# Side-chain changes in a minibinder against a YdhG-like domain-containing protein

The target is a YdhG-like domain-containing protein.

Target sequence: MKKTNSKPGLKKGAPPKDVDAYLASVPPDMRAVLQKLRNTIKSAAPQAEEVISYQMPAYKYKGVLVYFAAFKNHCSLFPASKSILKIFENELKRFEASGATIHFTVEQPLPATLVRKIVKARIKQNEERHKK

Starting binder sequence: QYLRIYNVNIPFEVEIDGKIKKGKLLNILVRKDSLKVRYKIDGKYKDIEFSKLGKVLSGNEEAADALEPIAANYVYNNQ

Computed backbone of the complex, before any changes:
Amino acid sequence: MKKTNSKPGLKKGAPPKDVDAYLASVPPDMRAVLQKLRNTIKSAAPQAEEVISYQMPAYKYKGVLVYFAAFKNHCSLFPASKSILKIFENELKRFEASGATIHFTVEQPLPATLVRKIVKARIKQNEERHKK
Amino acid sequence: QYLRIYNVNIPFEVEIDGKIKKGKLLNILVRKDSLKVRYKIDGKYKDIEFSKLGKVLSGNEEAADALEPIAANYVYNNQ
């Protein structure tokens, strides 16, 4: 086995402690778009825990609901569920979306109504999984 | 040989030869030109190209779906 256990090397310094710190580290135009996304997710999932998980903003309620992340040239919403992308396939045609990943940009942000629907669908999936 | 190793801990089950086997996804292994996943099944460790992981996890979409954001975040943040 190789000797190193280096952290993923894309951001300087320690991983962000919370989503506020994460957003402070991104360019201002992305930050504004991601802050609106954050607010929409929190509104749709008021019971969800907001944390940093795997160096990304994550929202958890009976399991992971979504992650989001900022990258050099785009942002992503990760519903972490292929079935979600299938359910919203028609609404996602304008976005680069595949697997369990949805790309968006500052110039073409995800509509708040679509984000709310995705988050609520993930809530239902997680609740069904925990039904006994 | 790996530039970075990202730890995950995602349990999965697969059917092999009519028997349910339990496993765990352990690591994302990043090299300059490849992305591999290390997993454990039946006490044995195996590495496989990320693109081929679907065959290993046939019928367990939840484990594969859980891994995708983690791998994507790592790949895009190293560009």
């Amino acid at each position: 086995m190789k000797k190193t256990n280096s952290k993923p090397g894309l951001k300087k310094g320690a991983p962000p402690k919370d989503v506020d710190a994460y957003l402070a580290s991104v360019p201002p135009d992305m930050r504004a778009v991601l802050q609106k996304l954050r607010n929409t997710i929190k509104s749709a999932a008021p019971q969800a825990e907001e944390v940093i998980s795997y160096q990304m903003p994550a929202y958890k309620y009976k399991g992971v609901l979504v992650y989001f992340a900022a990258f050099k040239n785009h942002c992503s919403l990760f519903p972490a569920s292929k079935s979600i992308l299938k359910i919203f396939e028609n609404e996602l045609k304008r976005f680069e979306a595949s697997g369990a990943t949805i790309h968006f940009t500052v110039e073409q942000p995800l509509p708040a109504t679509l984000v709310r629907k995705i988050v609520k669908a993930r809530i239902k999936q997680n609740e069904e999984r925990h039904k006994k | 040989q790996y530039l970075r190793i990202y730890n995950v801990n995602i349990p999965f089950e697969v059917e092999i030869d009519g028997k349910i086997k339990k496993g765990k996804l352990l690591n994302i292994l990043v090299r300059k030109d490849s992305l591999k996943v290390r997993y454990k099944i039946d006490g044995k460790y195996k590495d496989i190209e990320f693109s081929k992981l679907g065959k290993v996890l046939s019928g367990n979409e939840e484990a594969a779906d859980a891994l995708e954001p983690i791998a994507a975040n790592y790949v895009y943040n190293n560009q």

Every structure and binding effect described here is predicted by computation, not measured.

## Step 1: p.Asp65Tyr

Asp65, in the binder's helix, rests against target Ala80, Ser81 and Lys82 and hydrogen-bonds to the lysine's backbone. With tyrosine in its place, predicted binding is stronger, and this variant becomes the working design.

Tyr65 packs against target Lys82, Gly99 and Ala100. The binder shifts: its Leu53 backbone gains a hydrogen bond to target Ser98, while its Glu62 loses a salt bridge to target Arg129. The broad ring probably covers the small glycine and alanine better than a short carboxylate can.

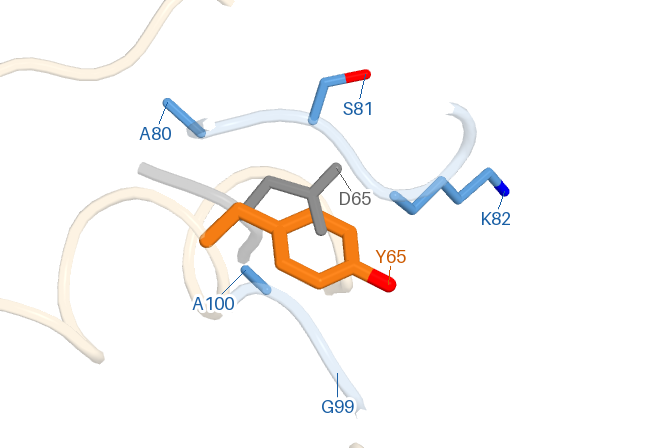
The p.Asp65Tyr change, with the old side chain gray, the new one orange, and target Ala80, Ser81, Lys82, Gly99 and Ala100 blue. Here and below, any dashes link polar atoms that lie close in one sampled model; the discussion ignores those that don't recur across predictions.

## Step 2: p.Ile10Gly and p.Asn73Asp

The binder's strand residue Ile10 has no steady target contact, while its helix residue Asn73 hydrogen-bonds to the backbone of target Tyr54. Predicted affinity falls sharply, and both changes are dropped.

The variant cannot be placed reliably on the target. Aspartate lacks asparagine's hydrogen-bond donor, and glycine tends to destabilize strands, so either could be responsible.

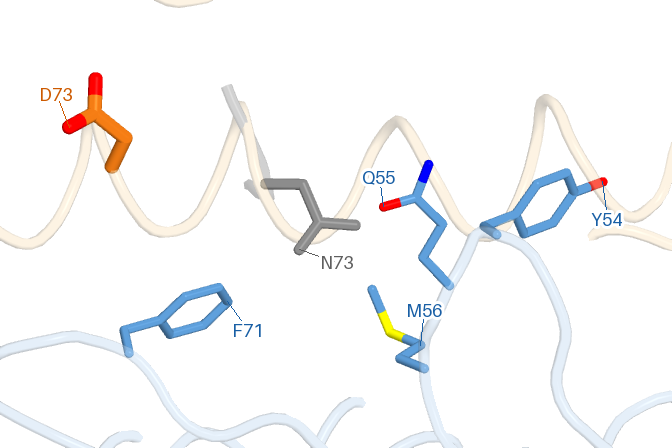
The p.Asn73Asp change, overlaid on the earlier pose, with target Tyr54, Gln55, Met56 and Phe71.

## Step 3: p.Ile70Thr, p.Asn73Ala and p.Tyr74Asp

In the binder's helix, Ile70 packs against target Tyr54, Asn73 bonds to that residue's backbone, and Tyr74 has no lasting target partner. Predicted binding is much weaker, so the working design stands.

No clear binding arrangement emerges. Threonine offers less nonpolar surface and alanine cannot make the side-chain hydrogen bond, which may together loosen the hold on target Tyr54.

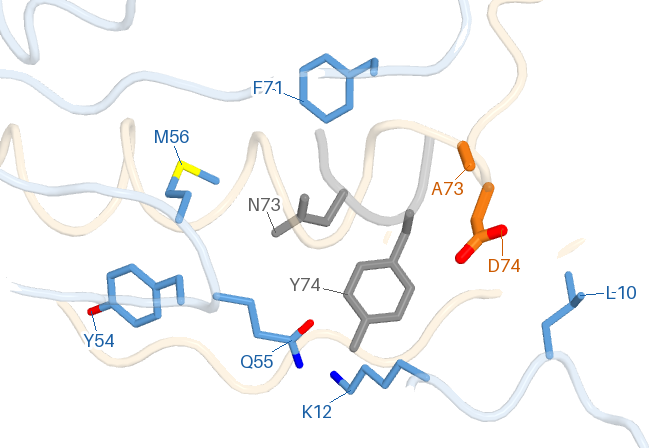
The p.Asn73Ala and p.Tyr74Asp changes, overlaid on the earlier pose, with target residues including Tyr54, Met56 and Phe71.

## Step 4: p.Pro11Asp and p.Tyr76Phe

Binder Pro11, in the second strand, grazes target Tyr54, and helix residue Tyr76 lies against target Phe71, His74 and His103. Predicted affinity rises, and both changes are carried forward.

Asp11 still only grazes its neighbor, while Phe76 retains just target Phe71. The binder's Lys55 backbone gains a hydrogen bond to target Ser98. Removing proline may regularize the strand, but neither change is tested alone.

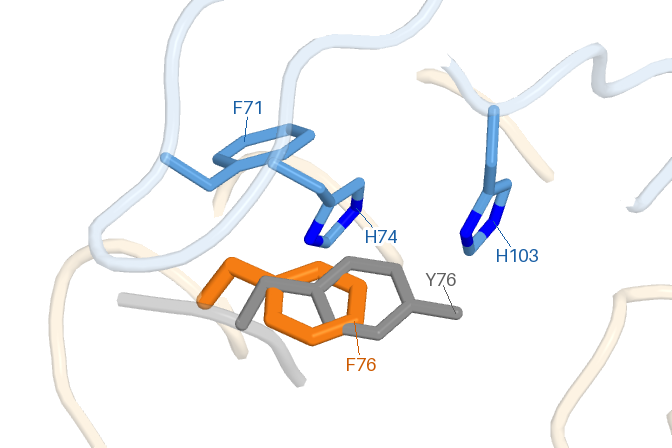
The p.Tyr76Phe change beside target Phe71, His74 and His103.

## Step 5: p.Gly54Arg and p.Lys55Ser

In a binder loop, Gly54 lightly touches target Ser98, Gly99 and Ala100, and the Lys55 backbone bonds to target Ser98. The pair makes predicted binding far weaker and is discarded.

The binder's position becomes uncertain. There may be no room for a side chain at position 54, or the loop may need glycine's backbone freedom, though the serine could also contribute.

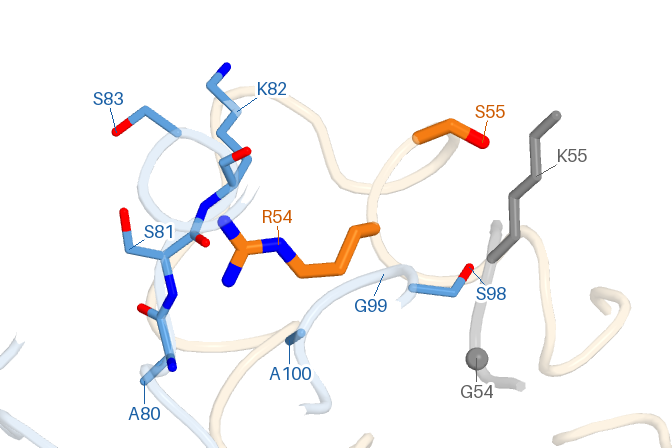
The p.Gly54Arg and p.Lys55Ser changes, overlaid on the earlier pose, with target Ala80 to Ser83 and Ser98 to Ala100.

## Step 6: p.Glu61Lys

Glu61, in a binder loop, makes marginal contact with target Lys82. Reversing its charge causes a large fall in predicted affinity, so glutamate stays.

Lys61 finds no steady partner, and the binder moves on the target. A plausible cause is that attraction to target Lys82 turns into repulsion, since charges interact even without close packing.

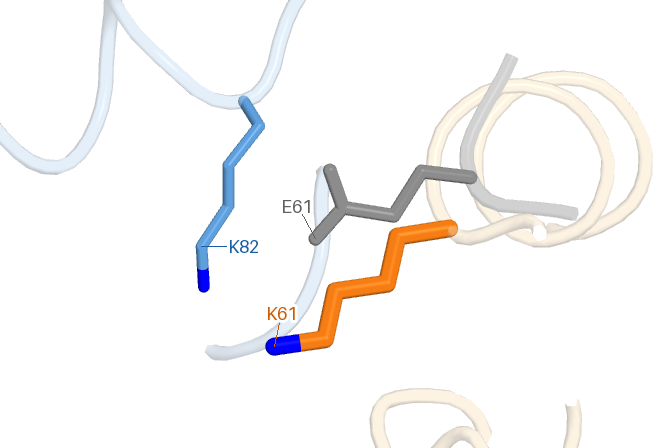
The p.Glu61Lys change with target Lys82.

## Step 7: p.Asn77Met

Near the end of the binder's helix, Asn77 brushes target Lys12. Predicted binding is essentially unchanged with methionine, and the working design keeps asparagine.

Met77 skims target Lys11, Lys12 and Gln55, and binder Phe76 gains packing against target Leu10. These contacts seem too peripheral to make a difference.

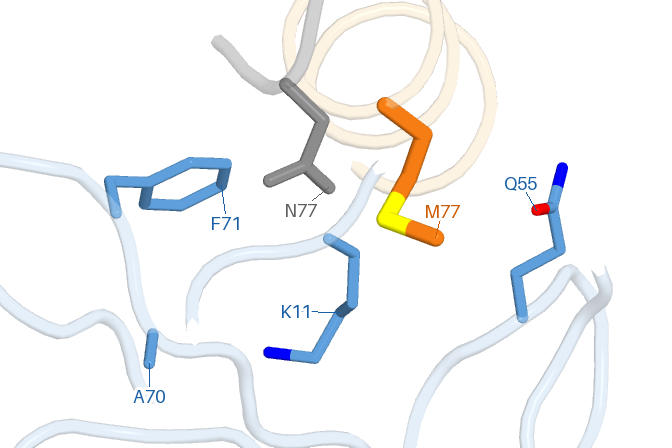
The p.Asn77Met change with target Lys11, Gln55, Ala70 and Phe71.

## Step 8: p.Asp11Glu, p.Phe12Leu and p.Gln79Leu

The binder's strand residues Asp11 and Phe12 both graze target Tyr54, while its terminal Gln79 has no consistent contact. Predicted affinity falls steeply, and none of the changes is kept.

The modelled complex has no dependable arrangement. Disturbing the strand beside target Tyr54 is a possible cause, although this step cannot separate the three changes.

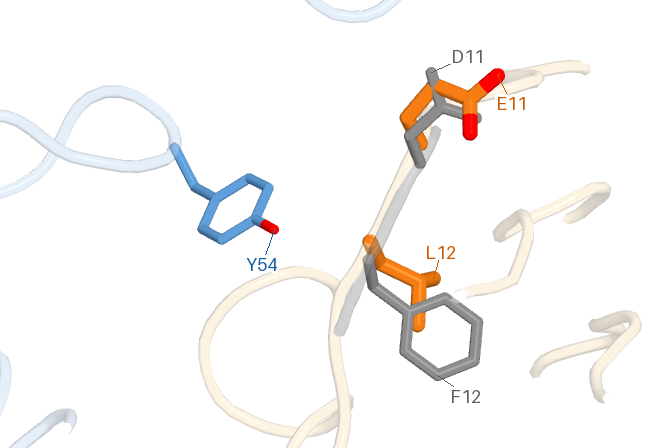
The p.Asp11Glu and p.Phe12Leu changes beside target Tyr54.

## Step 9: p.Asn77Ser

Binder Asn77, in slight contact with target Lys12, is shortened to serine. Predicted affinity holds about level, leaving the working design as it is.

The binder shifts, and Ser77 just reaches target Leu10 and Phe71. With both a longer and a shorter side chain tolerated, this position appears permissive.

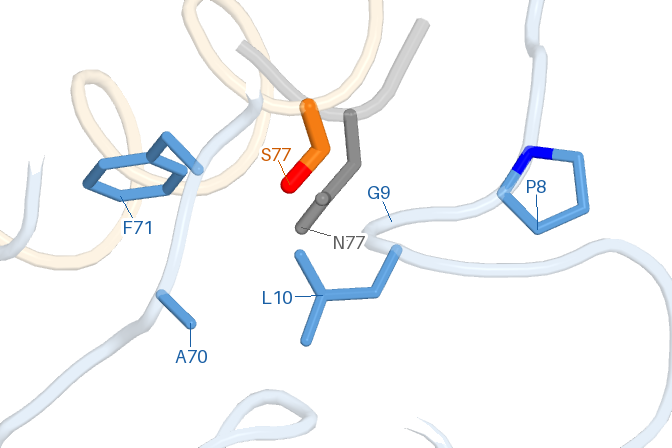
The p.Asn77Ser change with target Pro8, Gly9, Leu10, Ala70 and Phe71.

## Step 10: p.Glu13Tyr

Glu13, in the binder's second strand, lies at the fringe of target Tyr54. Predicted binding is weaker with tyrosine, and the change is set aside.

The new ring likewise makes only glancing contact. Binder Pro69 and Asn77 gain packing against target Met56 and Phe71, respectively, so the contacts do not explain the loss.

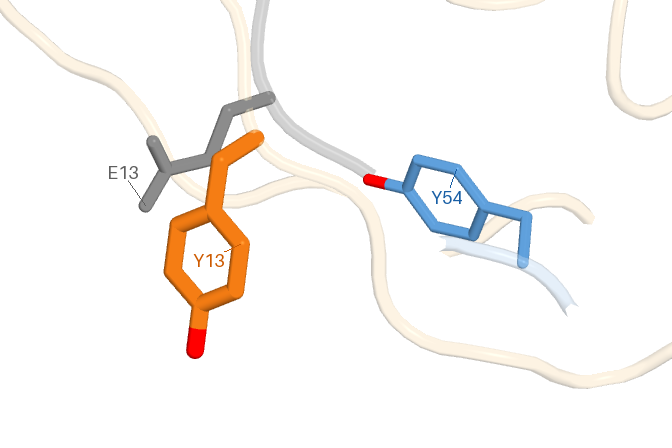
The p.Glu13Tyr change beside target Tyr54.

## Step 11: p.Phe12Leu

Binder Phe12, which grazes target Tyr54, now changes alone. Predicted binding is far weaker, so phenylalanine remains.

No reliable placement is found, and this change would be enough to account for the loss in step 8. Because its target contact is so slight, the ring may matter mainly by supporting the binder's own fold.

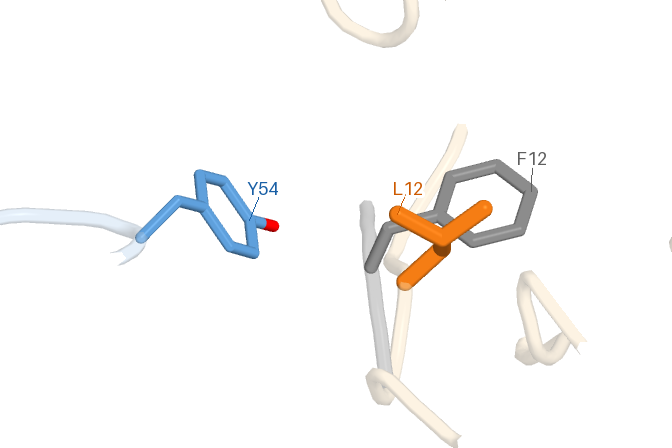
The p.Phe12Leu change beside target Tyr54.

## Step 12: p.Glu15Tyr, p.Leu53Thr and p.Pro69Ile

The binder's strand residue Glu15 forms a salt bridge with target Arg129. Its loop residue Leu53 skims target Glu96, Ser98, Thr101 and His103, and its helix residue Pro69 sits against target Phe78. Predicted affinity falls a long way, and the working design is retained.

Tyr15 packs against target Arg129 without the salt bridge. The Thr53 backbone bonds to target Ser98 as binder Lys55 lets go, and Ile69 contacts target Met56 and Phe78. Losing the charge pair may be costly, but that effect is not isolated.

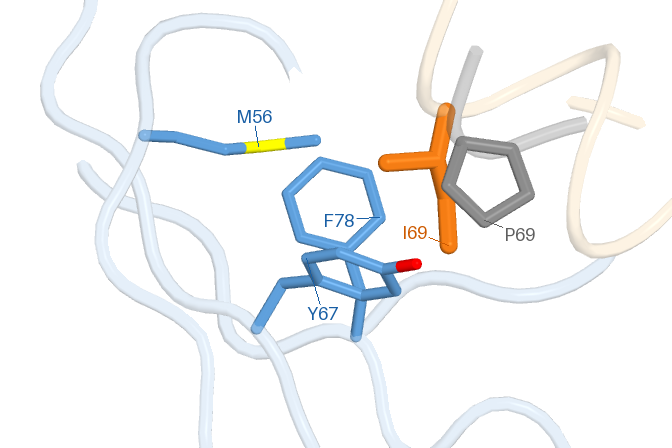
The p.Pro69Ile change with target Met56, Tyr67 and Phe78.

## Step 13: p.Tyr65Leu, p.Ile70Phe and p.Phe76Trp

Along the binder's helix, Tyr65 covers target Lys82, Gly99 and Ala100, Ile70 meets target Tyr54, and Phe76 meets target Phe71. Changing all three leaves predicted binding much weaker, and they are restored.

The variant has no well-defined position on the target. The replacements are all hydrophobic, which suggests that shape matters too: two become bulkier and one loses its ring.

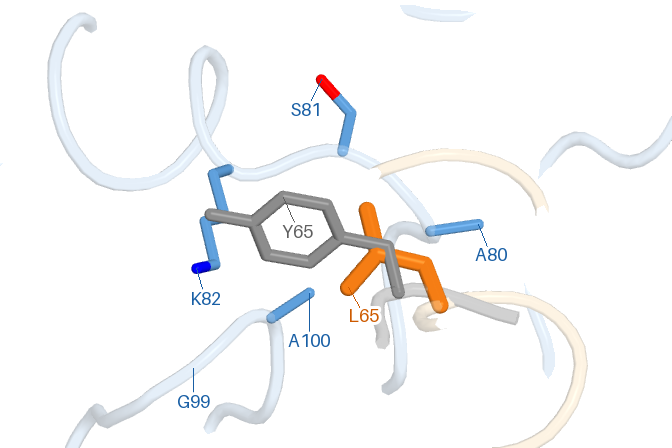
The p.Tyr65Leu change with target Ala80, Ser81, Lys82, Gly99 and Ala100.

## Step 14: p.Asn27Arg and p.Asn77Met

Asn27, in the binder's third strand, has no steady target contact, and binder Asn77 brushes target Lys12. Predicted affinity rises, and both changes enter the working design.

Arg27 also lacks a target partner, and Met77 only grazes target Gln55. Since methionine alone makes little difference in step 7, the gain points to Arg27, by itself or together with Met77. Direct contacts do not show why.

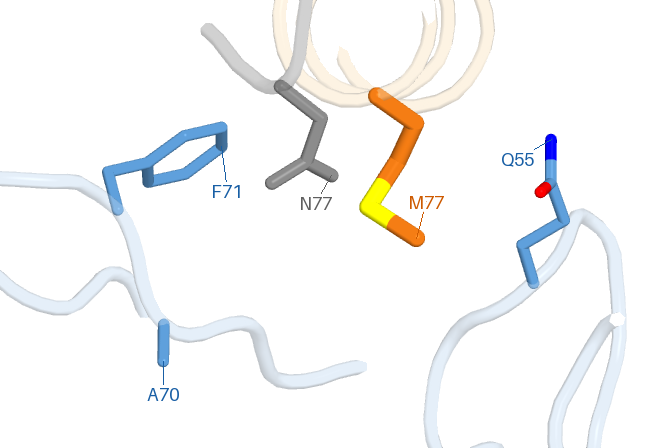
The p.Asn77Met change with target Gln55, Ala70 and Phe71.

## Step 15: p.Leu29Phe, p.Ser51Asp and p.Phe76Tyr

The binder's strand residue Leu29 and loop residue Ser51 make no lasting target contact, while its Phe76 packs against target Phe71 and Lys72. Predicted binding is stronger, and all three changes are kept.

Tyr76 has the same partners, and Phe29 and Asp51 acquire none. Binder Lys55 and Glu68 lose hydrogen bonds to target Ser98 and Thr101, respectively, so the contacts leave the gain unexplained. Read alongside step 4, this suggests that position 76 accepts either ring.

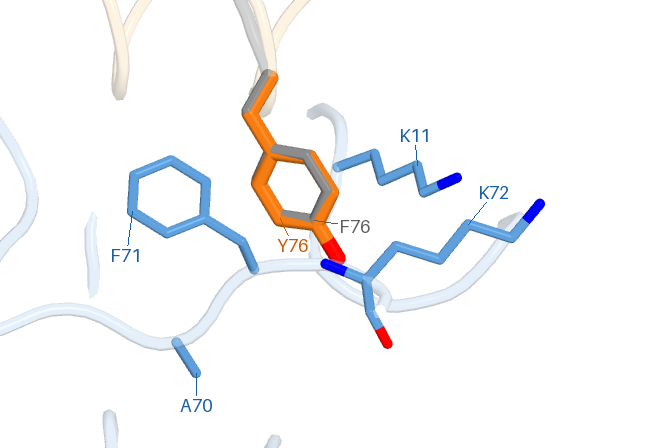
The p.Phe76Tyr change with target Lys11, Ala70, Phe71 and Lys72.

## Step 16: p.Gly54Val and p.Ile70Met

Binder Gly54 lightly touches the target loop from Ser98 to Ala100, and binder Ile70 rests on target Tyr54. There is a steep fall in predicted affinity, and neither change is adopted.

The binder again lacks a convincing placement. Valine may crowd the loop, or flexible methionine may fit less snugly than isoleucine.

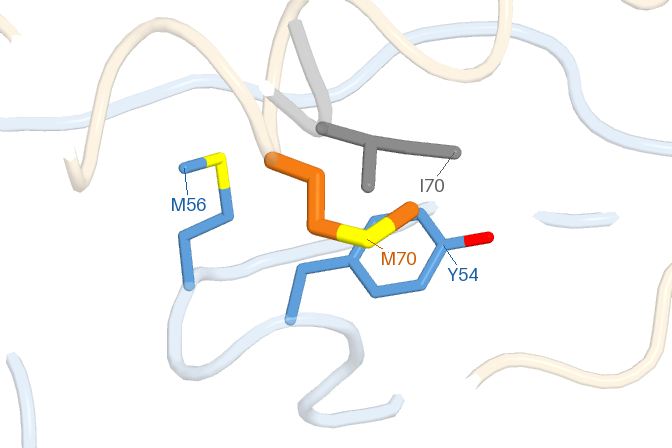
The p.Ile70Met change with target Tyr54 and Met56.

## Step 17: p.Gly18Trp

Gly18, in the loop between the binder's second and third strands, scarcely reaches target Arg129. Tryptophan makes predicted binding stronger and joins the working design.

Trp18 packs against Glu128 and Arg129 in a target helix. Its broad indole ring probably adds buried surface along these long side chains, which offer packing despite their charged tips.

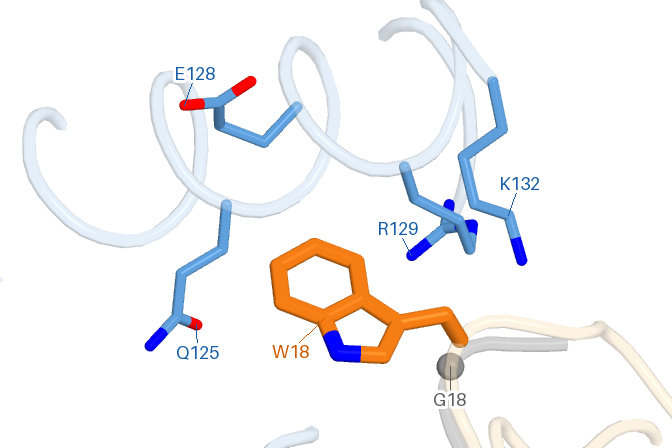
The p.Gly18Trp change with target Gln125, Glu128, Arg129 and Lys132.

## Step 18: p.Asp11Tyr and p.Gln79Asp

The backbone of binder Asp11 now hydrogen-bonds to target Tyr54, and binder Gln79 grazes target Lys12. Predicted affinity falls, so the pair is not carried forward.

Tyr11 preserves the backbone bond, Asp79 has no steady contact, and binder Glu62 gains a salt bridge to target Lys82. These differences offer no clear reason for the decline.

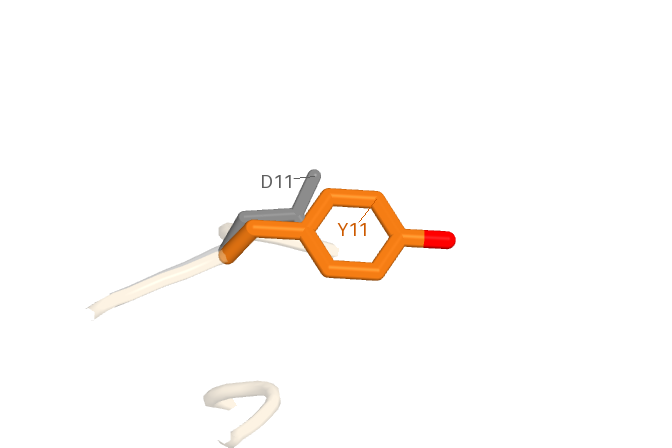
The p.Asp11Tyr change, with no target residue close enough to be drawn.

## Step 19: p.Phe12Gln and p.Tyr65Gln

Binder Phe12 grazes target Tyr54, while binder Tyr65 covers target Ala80, Ser81, Lys82 and Ala100. With glutamine at both positions, predicted binding is far weaker, and the working design stands.

Gln12 packs against and hydrogen-bonds to target Tyr54, but Gln65 retains only target Ala80 and Ser81. Binder Glu61 gains a salt bridge to target Lys82, whereas binder Ile20, Ala72 and Met77 lose packing. The new polar contacts apparently cannot make up for the two rings.

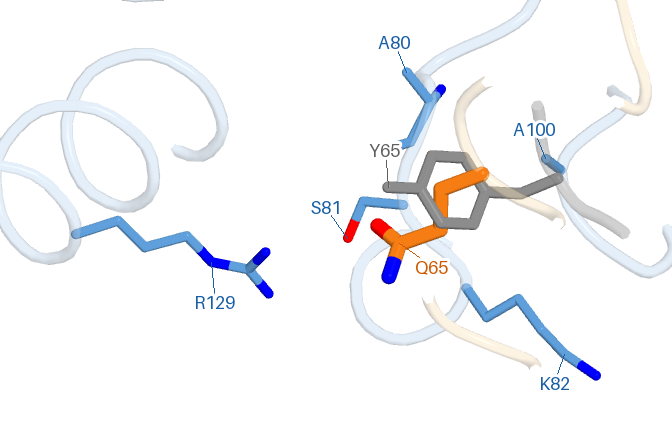
The p.Tyr65Gln change with target Ala80, Ser81, Lys82, Ala100 and Arg129.

## The resulting design

The best design is the one from step 17, with far stronger predicted binding than the start and a confidently modelled interface. It carries p.Pro11Asp, p.Gly18Trp, p.Asn27Arg, p.Leu29Phe, p.Ser51Asp, p.Asp65Tyr and p.Asn77Met, while position 76 is back to its original tyrosine.

Final binder sequence: QYLRIYNVNIDFEVEIDWKIKKGKLLRIFVRKDSLKVRYKIDGKYKDIEFDKLGKVLSGNEEAAYALEPIAANYVYMNQ

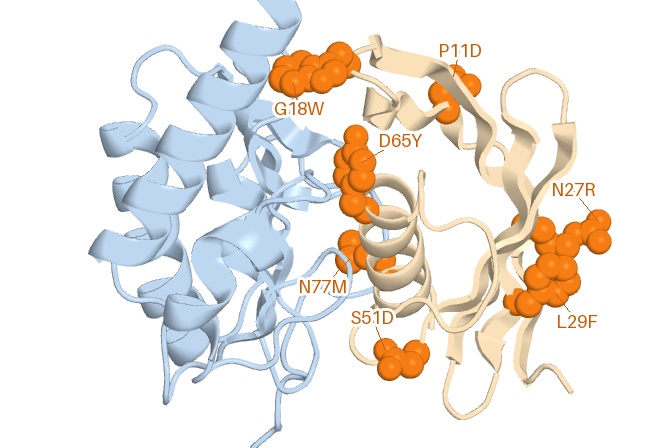
The whole final complex, with the target pale blue, the binder pale orange, and side chains that differ from the start as orange spheres.

## What this target wants from a binder

The predictions favor large aromatic side chains at two binder positions, each supported by a single change: tyrosine at 65, against target Ala80 to Lys82 and Ala100, and tryptophan at 18, against target Glu128 and Arg129. Binder Glu15 adds a salt bridge to that arginine, and binder Ile20 packs against it.

Along the helix, the favored binder places Pro69 against target Phe78, Ala72 against target Phe71, and tyrosine or phenylalanine at 76 against target Phe71 and Lys72. It holds target Tyr54 through nonpolar packing by Ile10 and Ile70 and hydrogen bonds from the Asn73 side chain and the Asp11 backbone. Position 77 is more forgiving.

The predictions disfavor lysine at binder position 61, near target Lys82, leucine in place of the ring at 12, and tyrosine at 13. They also favor leaving binder Gly54, Ile70 and Asn73 alone, although that evidence comes only from combined changes.